The target was a helix-turn-helix domain-containing protein from Actinomycetes. Its binding site combined helical surfaces with adjoining loops, offering charged side chains, small hydrophobic patches and exposed backbone.

Target sequence: MPADDHRVITRLEALLDERGMTLAALADATGVTVVNLSVLKNNRAKAIRFSTLTAICDALACEPGDVLVLG

The starting binder was a nanobody, numbered here sequentially along its chain: QVQLVESGGGSVQAGGSLRLSCAASGSTSRILLMGWFRQAPGKEREGVAALLVKVGQPYYANSVKGRFTVSLDNAKNTVYLQMNSLKPEDTALYYCAAQVTPVRKLLDPEEYDYWGQGTQVTVSA

Co-folded model of the target and the binder:
């Protein structure tokens, strides 16, 4: 399964804006590096661990389907 | 289950300050969101402020931004609303609310399942 052959995109930037939250604050809350969150926010991630997705959703009070959609 | 108890309401002259407290008990580790709401006589309940608990990130209604501050004391499971520069239009019954599941809108009262009984704030001219 090729890692780059997908249509998954994130809505993380929109969620951060809706919550009034910075990427740095999310990094601090989730334990995920700012670099990795930036990769995700800019739709450059090839994968996401479910534990990372859970942490993001807990921090933003949102569902996994709010974070990940198909383009 | 989550139980919420507000305190700190009272009467104050315009320009004054009050601090409201909301003590949470029960399954508090599951709380994702804490909010403050208010309802004036004859009006609908409206959102004042919210806190994303896991981050400590506040969110405010435009009408109170710069005057009100929400904060959390994790050790006491207590959320505070510091209200400064109070105006007569801030007069209302203030409610604390909490939610343990994802929400769409932080200041929409319909998103919250757990509510306190309210504490009255009266601001005289």
């Amino acid at each position: 399964m090729p890692a780059d052959d997908h249509r998954v995109i994130t809505r993380l930037e929109a969620l951060l804006d809706e919550r009034g939250m910075t990427l740095a604050a999310l990094a601090d809350a989730t334990g995920v590096t700012v670099v990795n969150l930036s990769v995700l926010k800019n739709n450059r991630a090839k994968a996401i661990r479910f534990s990372t997705l859970t942490a993001i959703c807990d921090a933003l009070a949102c569902e996994p389907g709010d974070v990940l959609v198909l383009g | 289950q989550v139980q919420l108890v507000e305190s700190g309401g009272g009467s104050v002259q315009a320009g004054g300050s009050l601090r409201l407290s909301c003590a949470a008990s029960g399954s508090t580790s599951r709380i994702l969101l804490m909010g403050w709401f208010r309802q004036a006589p004859g009006k609908e309940r409206e959102g004042v402020a919210a806190l994303l608990v896991k981050v400590g990130q506040p969110y405010y209604a435009n009408s109170v931004k710069g005057r009100f501050t929400v904060s959390l004391d994790n050790a006491k499971n207590t959320v505070y609303l510091q209200m400064n520069s109070l105006k007569p239009e801030d007069t209302a019954l203030y409610y604390c609310a909490a939610q343990v599941t994802p929400v769409r809108k932080l200041l929409d009262p319909e998103e919250y399942d757990y509510w306190g009984q309210g504490t009255q704030v009266t601001v005289s001219a």

All structures and effects on binding were computed, not measured. Each trial altered the best design so far, called the parent.

Trial 1 put methionine in place of the binder's Val55, arginine in place of Tyr59, isoleucine in place of Pro102 and glutamate in place of Leu106. The variant was expected to bind far less tightly than the parent. In CDR2, Val55 had rested against target Met21, Ala29 and Ala59, while in CDR3, Pro102 had covered target Cys62 and Glu63. No reliable pose emerged, leaving the responsible substitution unknown.

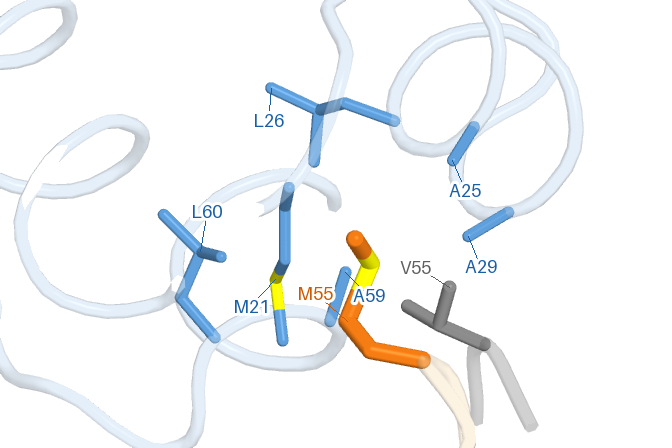
Methionine in place of Val55 near target Met21, Ala29 and Ala59, with the old side chain gray, the new one orange and target residues blue. Dashes in these pictures mark polar contacts in a single prediction; the description keeps to bonds found in a majority of the models.

Trial 2 tried lysine in place of Tyr59 alone, and the model suggested higher affinity. Tyrosine had only grazed target Glu18 and Arg19. Lysine packed against both, formed a salt bridge with Glu18 and hydrogen-bonded to its backbone, so a flexible, positive side chain seemed to suit this spot. The binder's Lys105 and Leu106 also engaged Glu18, although Leu32 lost touch with target Asp58. This variant became the parent.

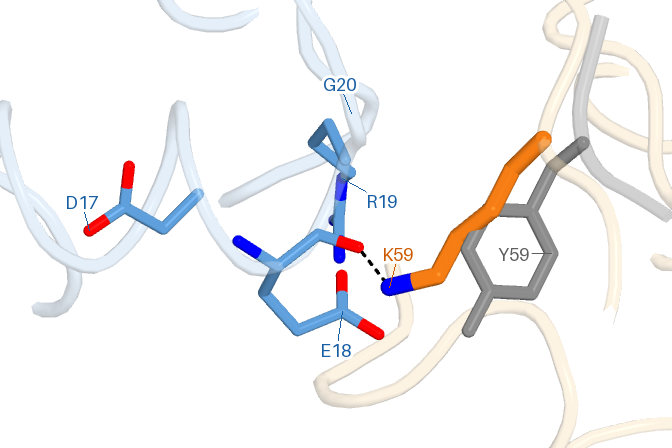
Lysine in place of Tyr59, beside target Glu18 and Arg19.

Trial 3 combined asparagine in place of Leu52, tyrosine in place of Pro102, glycine in place of Arg104 and phenylalanine in place of Leu106. Predicted binding got much worse. The parent's Leu52 and Leu106 had flanked target Arg19, and the backbone of Arg104 had hydrogen-bonded to it. Disturbing so many of its neighbors may have been costly, but there was no dependable structure to check.

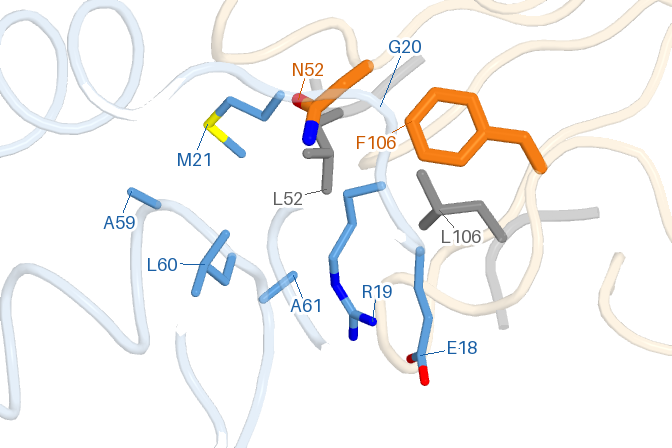
Asparagine in place of Leu52 and phenylalanine in place of Leu106, around target Arg19 and Leu60.

Trial 4 placed asparagine, serine, lysine and glycine in place of Pro102, Val103, Arg104 and Leu106, respectively. The set was predicted to be highly detrimental and could not be placed with confidence. This CDR3 stretch had used its backbone to bond with target Glu18, Arg19 and Ala61. Losing a rigid proline and gaining a glycine could have loosened that arrangement.

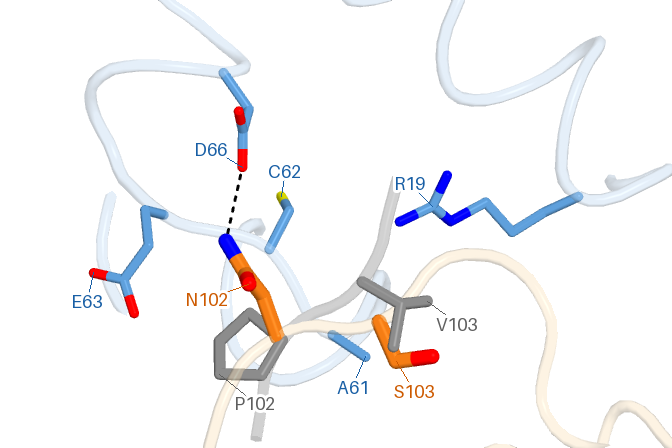
Asparagine in place of Pro102 and serine in place of Val103, near target Arg19, Ala61 and Glu63.

In trial 5, threonine in place of Lys105 looked neutral for predicted binding. Lysine had leaned on target Glu18, whereas threonine only brushed Glu18 and Arg19. That packing appeared dispensable, and the parent stayed.

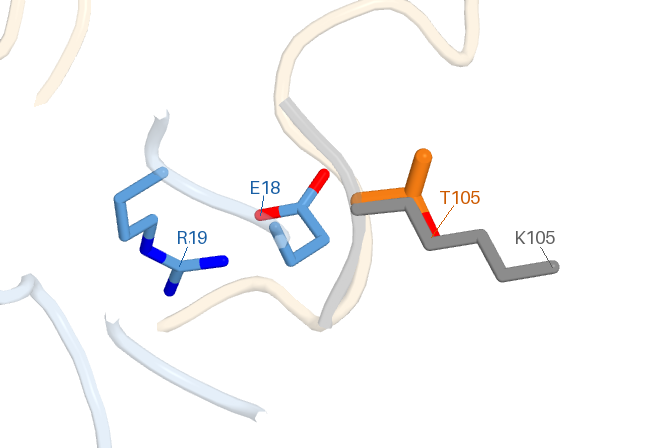
Threonine in place of Lys105, beside target Glu18 and Arg19.

Trial 6 introduced arginine in place of both Leu32 and Pro102, methionine in place of Arg104 and phenylalanine in place of Leu106. The variant was expected to bind much more weakly. Leu32, in CDR1, and Pro102 had both touched target Ala61, a small nonpolar residue that might accommodate long, charged neighbors poorly. Without a credible pose, that remained a guess.

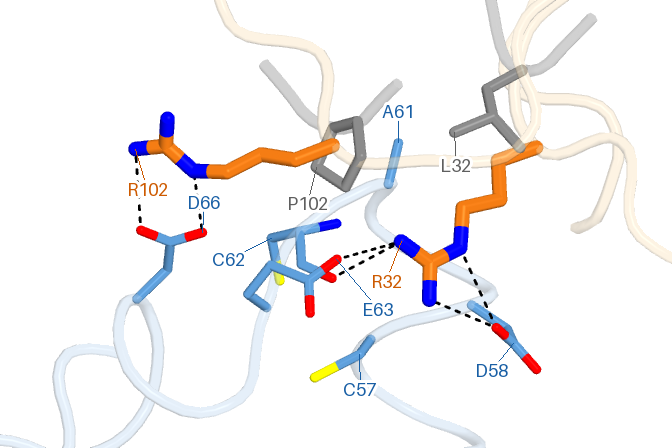
Arginines in place of Leu32 and Pro102, near target Asp58, Ala61 and Glu63.

Trial 7 paired asparagine in place of Leu52 with threonine in place of Leu106, and the model suggested far lower affinity. Asparagine traded packing on target Arg19 and Leu60 for a hydrogen bond to the Ala59 backbone. Threonine kept leucine's contacts and added a hydrogen bond to target Glu18. The binder's Lys59 reached the target's Asp17 backbone but lost its salt bridge. The new polar contacts apparently failed to repay the losses.

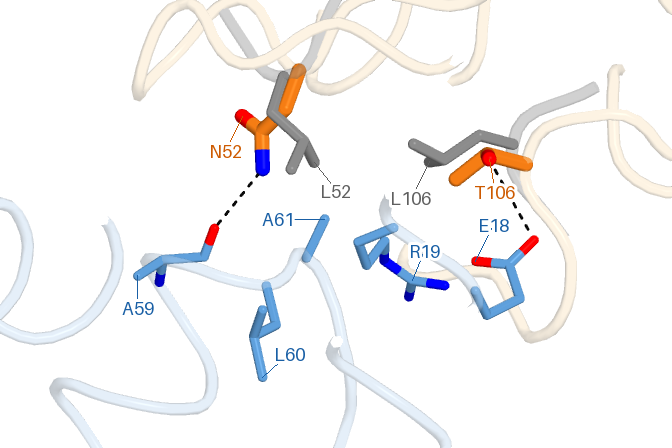
Asparagine in place of Leu52 and threonine in place of Leu106, near target Glu18, Arg19 and Ala59.

With isoleucine in place of Leu106 in trial 8, predicted binding stayed about where it was. Both residues packed on target Arg19 and bonded to Glu18 through their backbone, suggesting that either hydrocarbon shape would serve. The binder's Lys54 also settled against target Asp58, but the substitution was not kept.

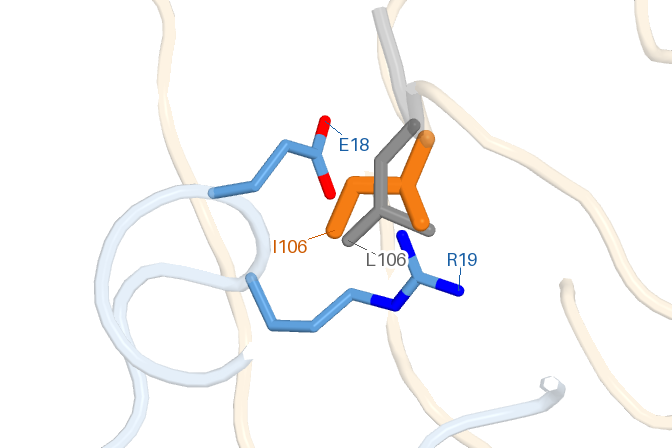
Isoleucine in place of Leu106, beside target Glu18 and Arg19.

In trial 9, glycine in place of Leu106 was predicted to be severely detrimental, and no reliable pose remained. This lone substitution removed the side chain lying against target Arg19. It may also have made the backbone too mobile to hold its bond to Glu18.

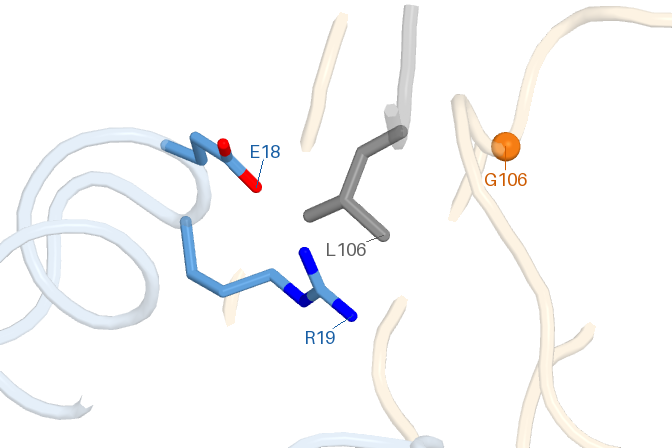
Glycine in place of Leu106, beside target Glu18 and Arg19.

In trial 10, asparagine in place of Lys105 seemed to hurt predicted binding. Contact with target Glu18 faded, and neighboring Leu106 lost its backbone bond to that residue. Since threonine had been tolerated, a disturbed loop was a likelier cause than the missing charge.

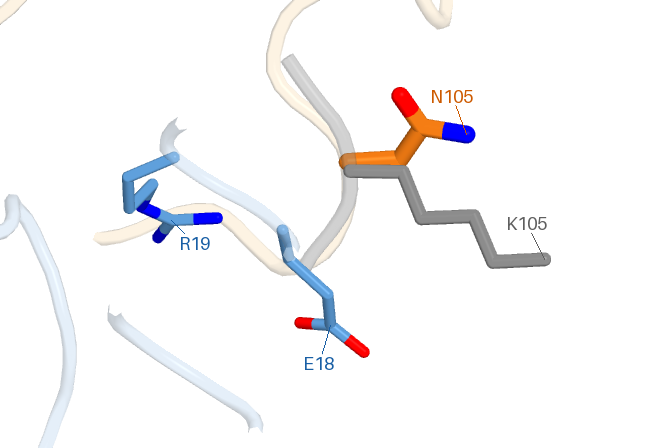
Asparagine in place of Lys105, near target Glu18 and Arg19.

Trial 11 used tyrosine in place of Leu52, arginine in place of Pro58, phenylalanine in place of Val103 and leucine in place of Arg104. The variant was expected to bind far less tightly and had no convincing pose. Pro58 had been marginal, but Val103 had bonded to target Arg19 and Ala61. Aromatic rings there and at position 52 may have crowded the interface's center.

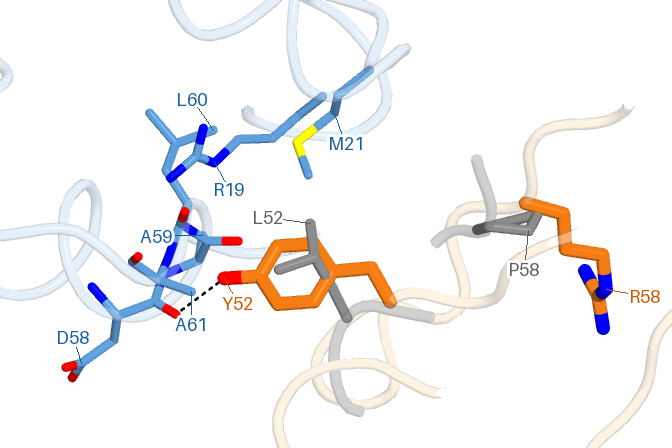
Tyrosine in place of Leu52 and arginine in place of Pro58, near target Arg19, Met21 and Leu60.

For trial 12, the model suggested that serine in place of Leu106 lowered affinity. Serine retained the backbone bond to target Glu18 and added another hydrogen bond, but no longer packed on Arg19. Covering the hydrocarbon stem of that arginine seemed to be worth more.

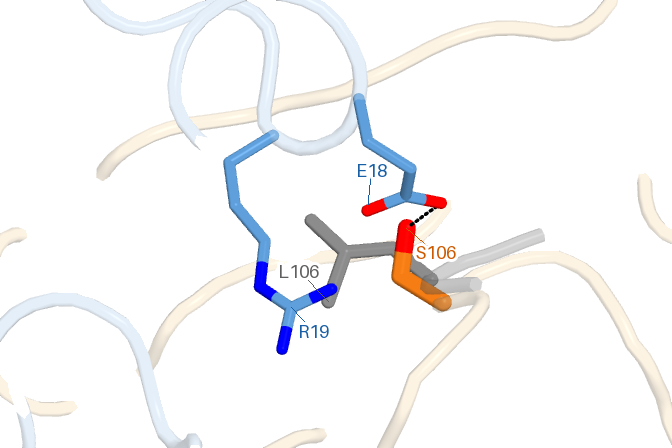
Serine in place of Leu106, beside target Glu18 and Arg19.

Trial 13 brought isoleucine in place of Leu32 and phenylalanine in place of Gln57, and predicted binding improved. Isoleucine preserved the contact with target Ala61. Phenylalanine gave up a hydrogen bond to the target's Gly20 backbone and spread over Gly20, Met21 and Ala25, a plausible seat for a ring. Binder Lys54 gained a salt bridge to target Asp58, while Leu52 and Pro102 shed some packing. Neither substitution could be credited alone, and both passed into the new parent.

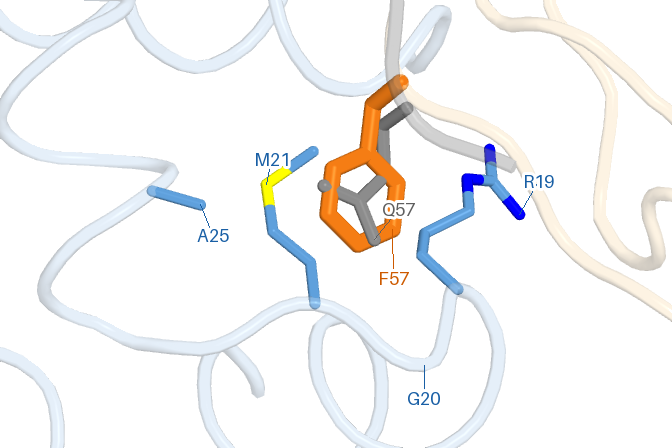
Phenylalanine in place of Gln57, near target Gly20, Met21 and Ala25.

In trial 14, tryptophan in place of Leu52 plus tyrosine in place of Pro102 was predicted to be strongly detrimental. Leu52 had been sitting loosely near target Arg19 and Leu60, and Pro102 against Cys62 and Glu63. No trustworthy pose was found, perhaps because one or both rings needed more room than was available.

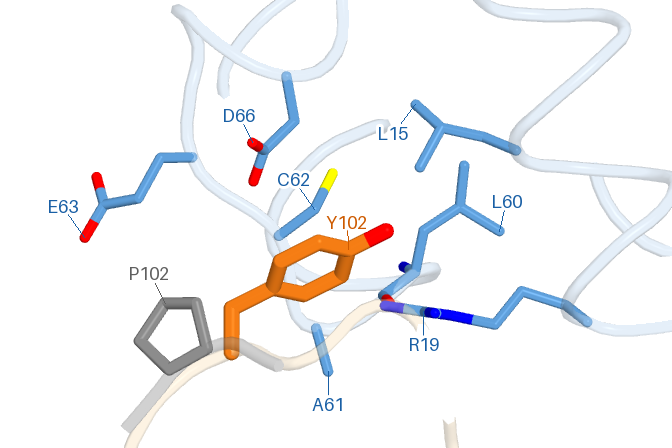
Tyrosine in place of Pro102, laid onto the parent's pose near target Cys62 and Glu63.

Trial 15 restored tyrosine in place of Lys59, which seemed to hurt predicted binding badly. The ring lay on target Arg19 and Gly20, but the salt bridge and hydrogen bond to Glu18 vanished. Binder Lys105 and Leu106 also let go of Glu18, mirroring trial 2 and suggesting that Lys59 helped seat CDR3.

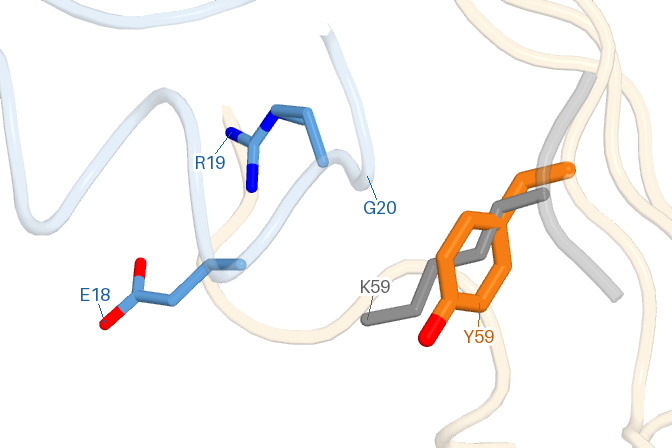
Tyrosine in place of Lys59, near target Glu18, Arg19 and Gly20.

Trial 16 combined isoleucine in place of Val55 with asparagine in place of Lys59. The variant was expected to bind less tightly than the parent. Isoleucine kept valine's packing on target Ala29 and Ala59. The short, neutral asparagine bonded to the target's Arg19 backbone but abandoned Glu18, making it the likelier culprit, though it was not tested alone.

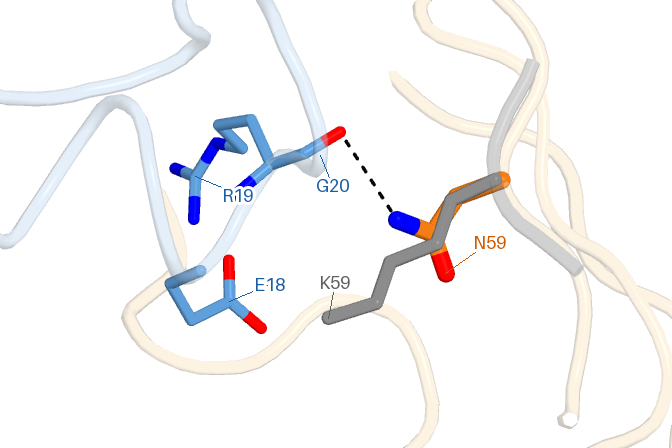
Asparagine in place of Lys59, near target Glu18 and Arg19.

Trial 17 put serine in place of Leu52, arginine in place of Lys54, glutamine in place of Phe57 and isoleucine in place of Leu106. The model suggested higher affinity. Serine exchanged loose contacts for a hydrogen bond to the target's Ala59 backbone. Arginine packed on target Asp58 and Ala59 without lysine's salt bridge. Glutamine still touched target Met21 and Ala25 and hydrogen-bonded to Thr22, including its backbone, while isoleucine preserved leucine's contacts.

Elsewhere, binder Leu33 reached target Ala61 and Val55 reached Met21 and Ala25, although Lys59 lost its salt bridge and Lys105 its packing on Glu18. CDR2 may have settled more snugly, but the credit could not be divided. All four substitutions were carried forward.

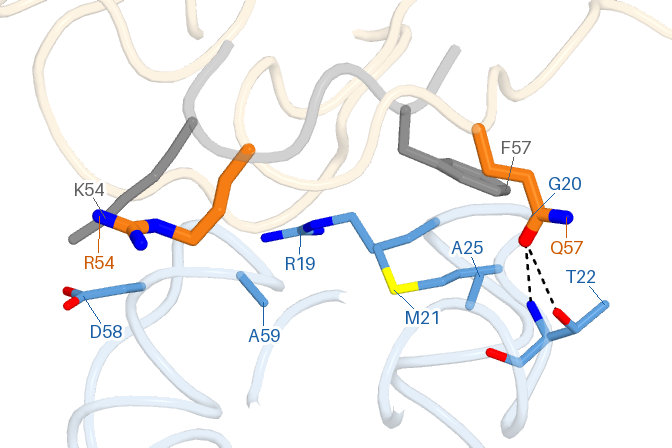
Glutamine in place of Phe57 and arginine in place of Lys54, near target Met21, Thr22, Asp58 and Ala59.

With threonine in place of Lys105 on this new parent in trial 18, predicted binding was about unchanged. Both side chains only skimmed target Glu18 and Arg19. Binder Lys59 lost its hydrogen bond to the Glu18 backbone at no evident cost, and the parent was retained.

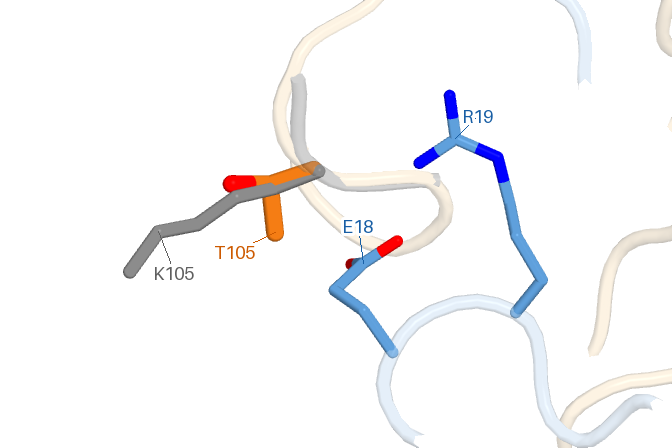
Threonine in place of Lys105, next to target Glu18 and Arg19.

The best design was the one from trial 17, with a confidently modelled interface and far better predicted binding than the start: QVQLVESGGGSVQAGGSLRLSCAASGSTSRIILMGWFRQAPGKEREGVAALSVRVGQPKYANSVKGRFTVSLDNAKNTVYLQMNSLKPEDTALYYCAAQVTPVRKILDPEEYDYWGQGTQVTVSA

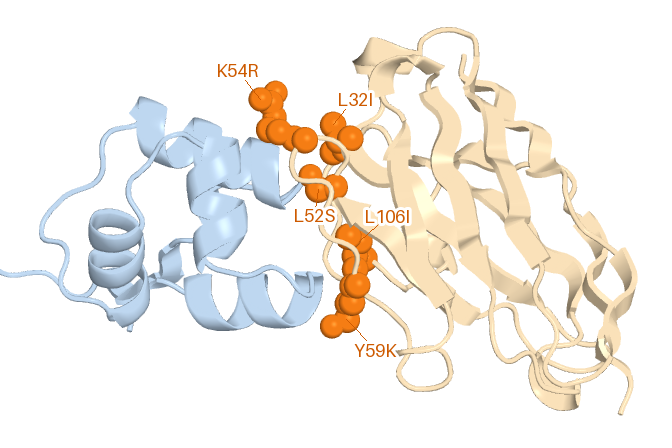
The final complex, with the target pale blue, the binder pale orange and side chains that differ from the start as orange spheres.

For this target, the predictions favored lysine at binder position 59, reaching the backbone of target Asp17 and Glu18, and leucine or isoleucine at 106, lying against Arg19. They favored keeping Pro102, Val103 and Arg104, the stretch that covered target Ala61 to Glu63 and bonded through its backbone to Arg19 and Ala61, though these residues were only changed in groups. Aliphatic side chains at binder positions 32, 33 and 55 suited the target's alanines and Met21. Ser52, Arg54 and Gln57 were supported as a set, facing target Ala59, Asp58 and Thr22.

The predictions argued against glycine or serine at binder position 106, tyrosine at 59 and asparagine at 105, and, less directly, against aromatic bulk at 52 or 102. An extra hydrogen bond was no assurance of better predicted binding, particularly when it displaced packing on target Arg19.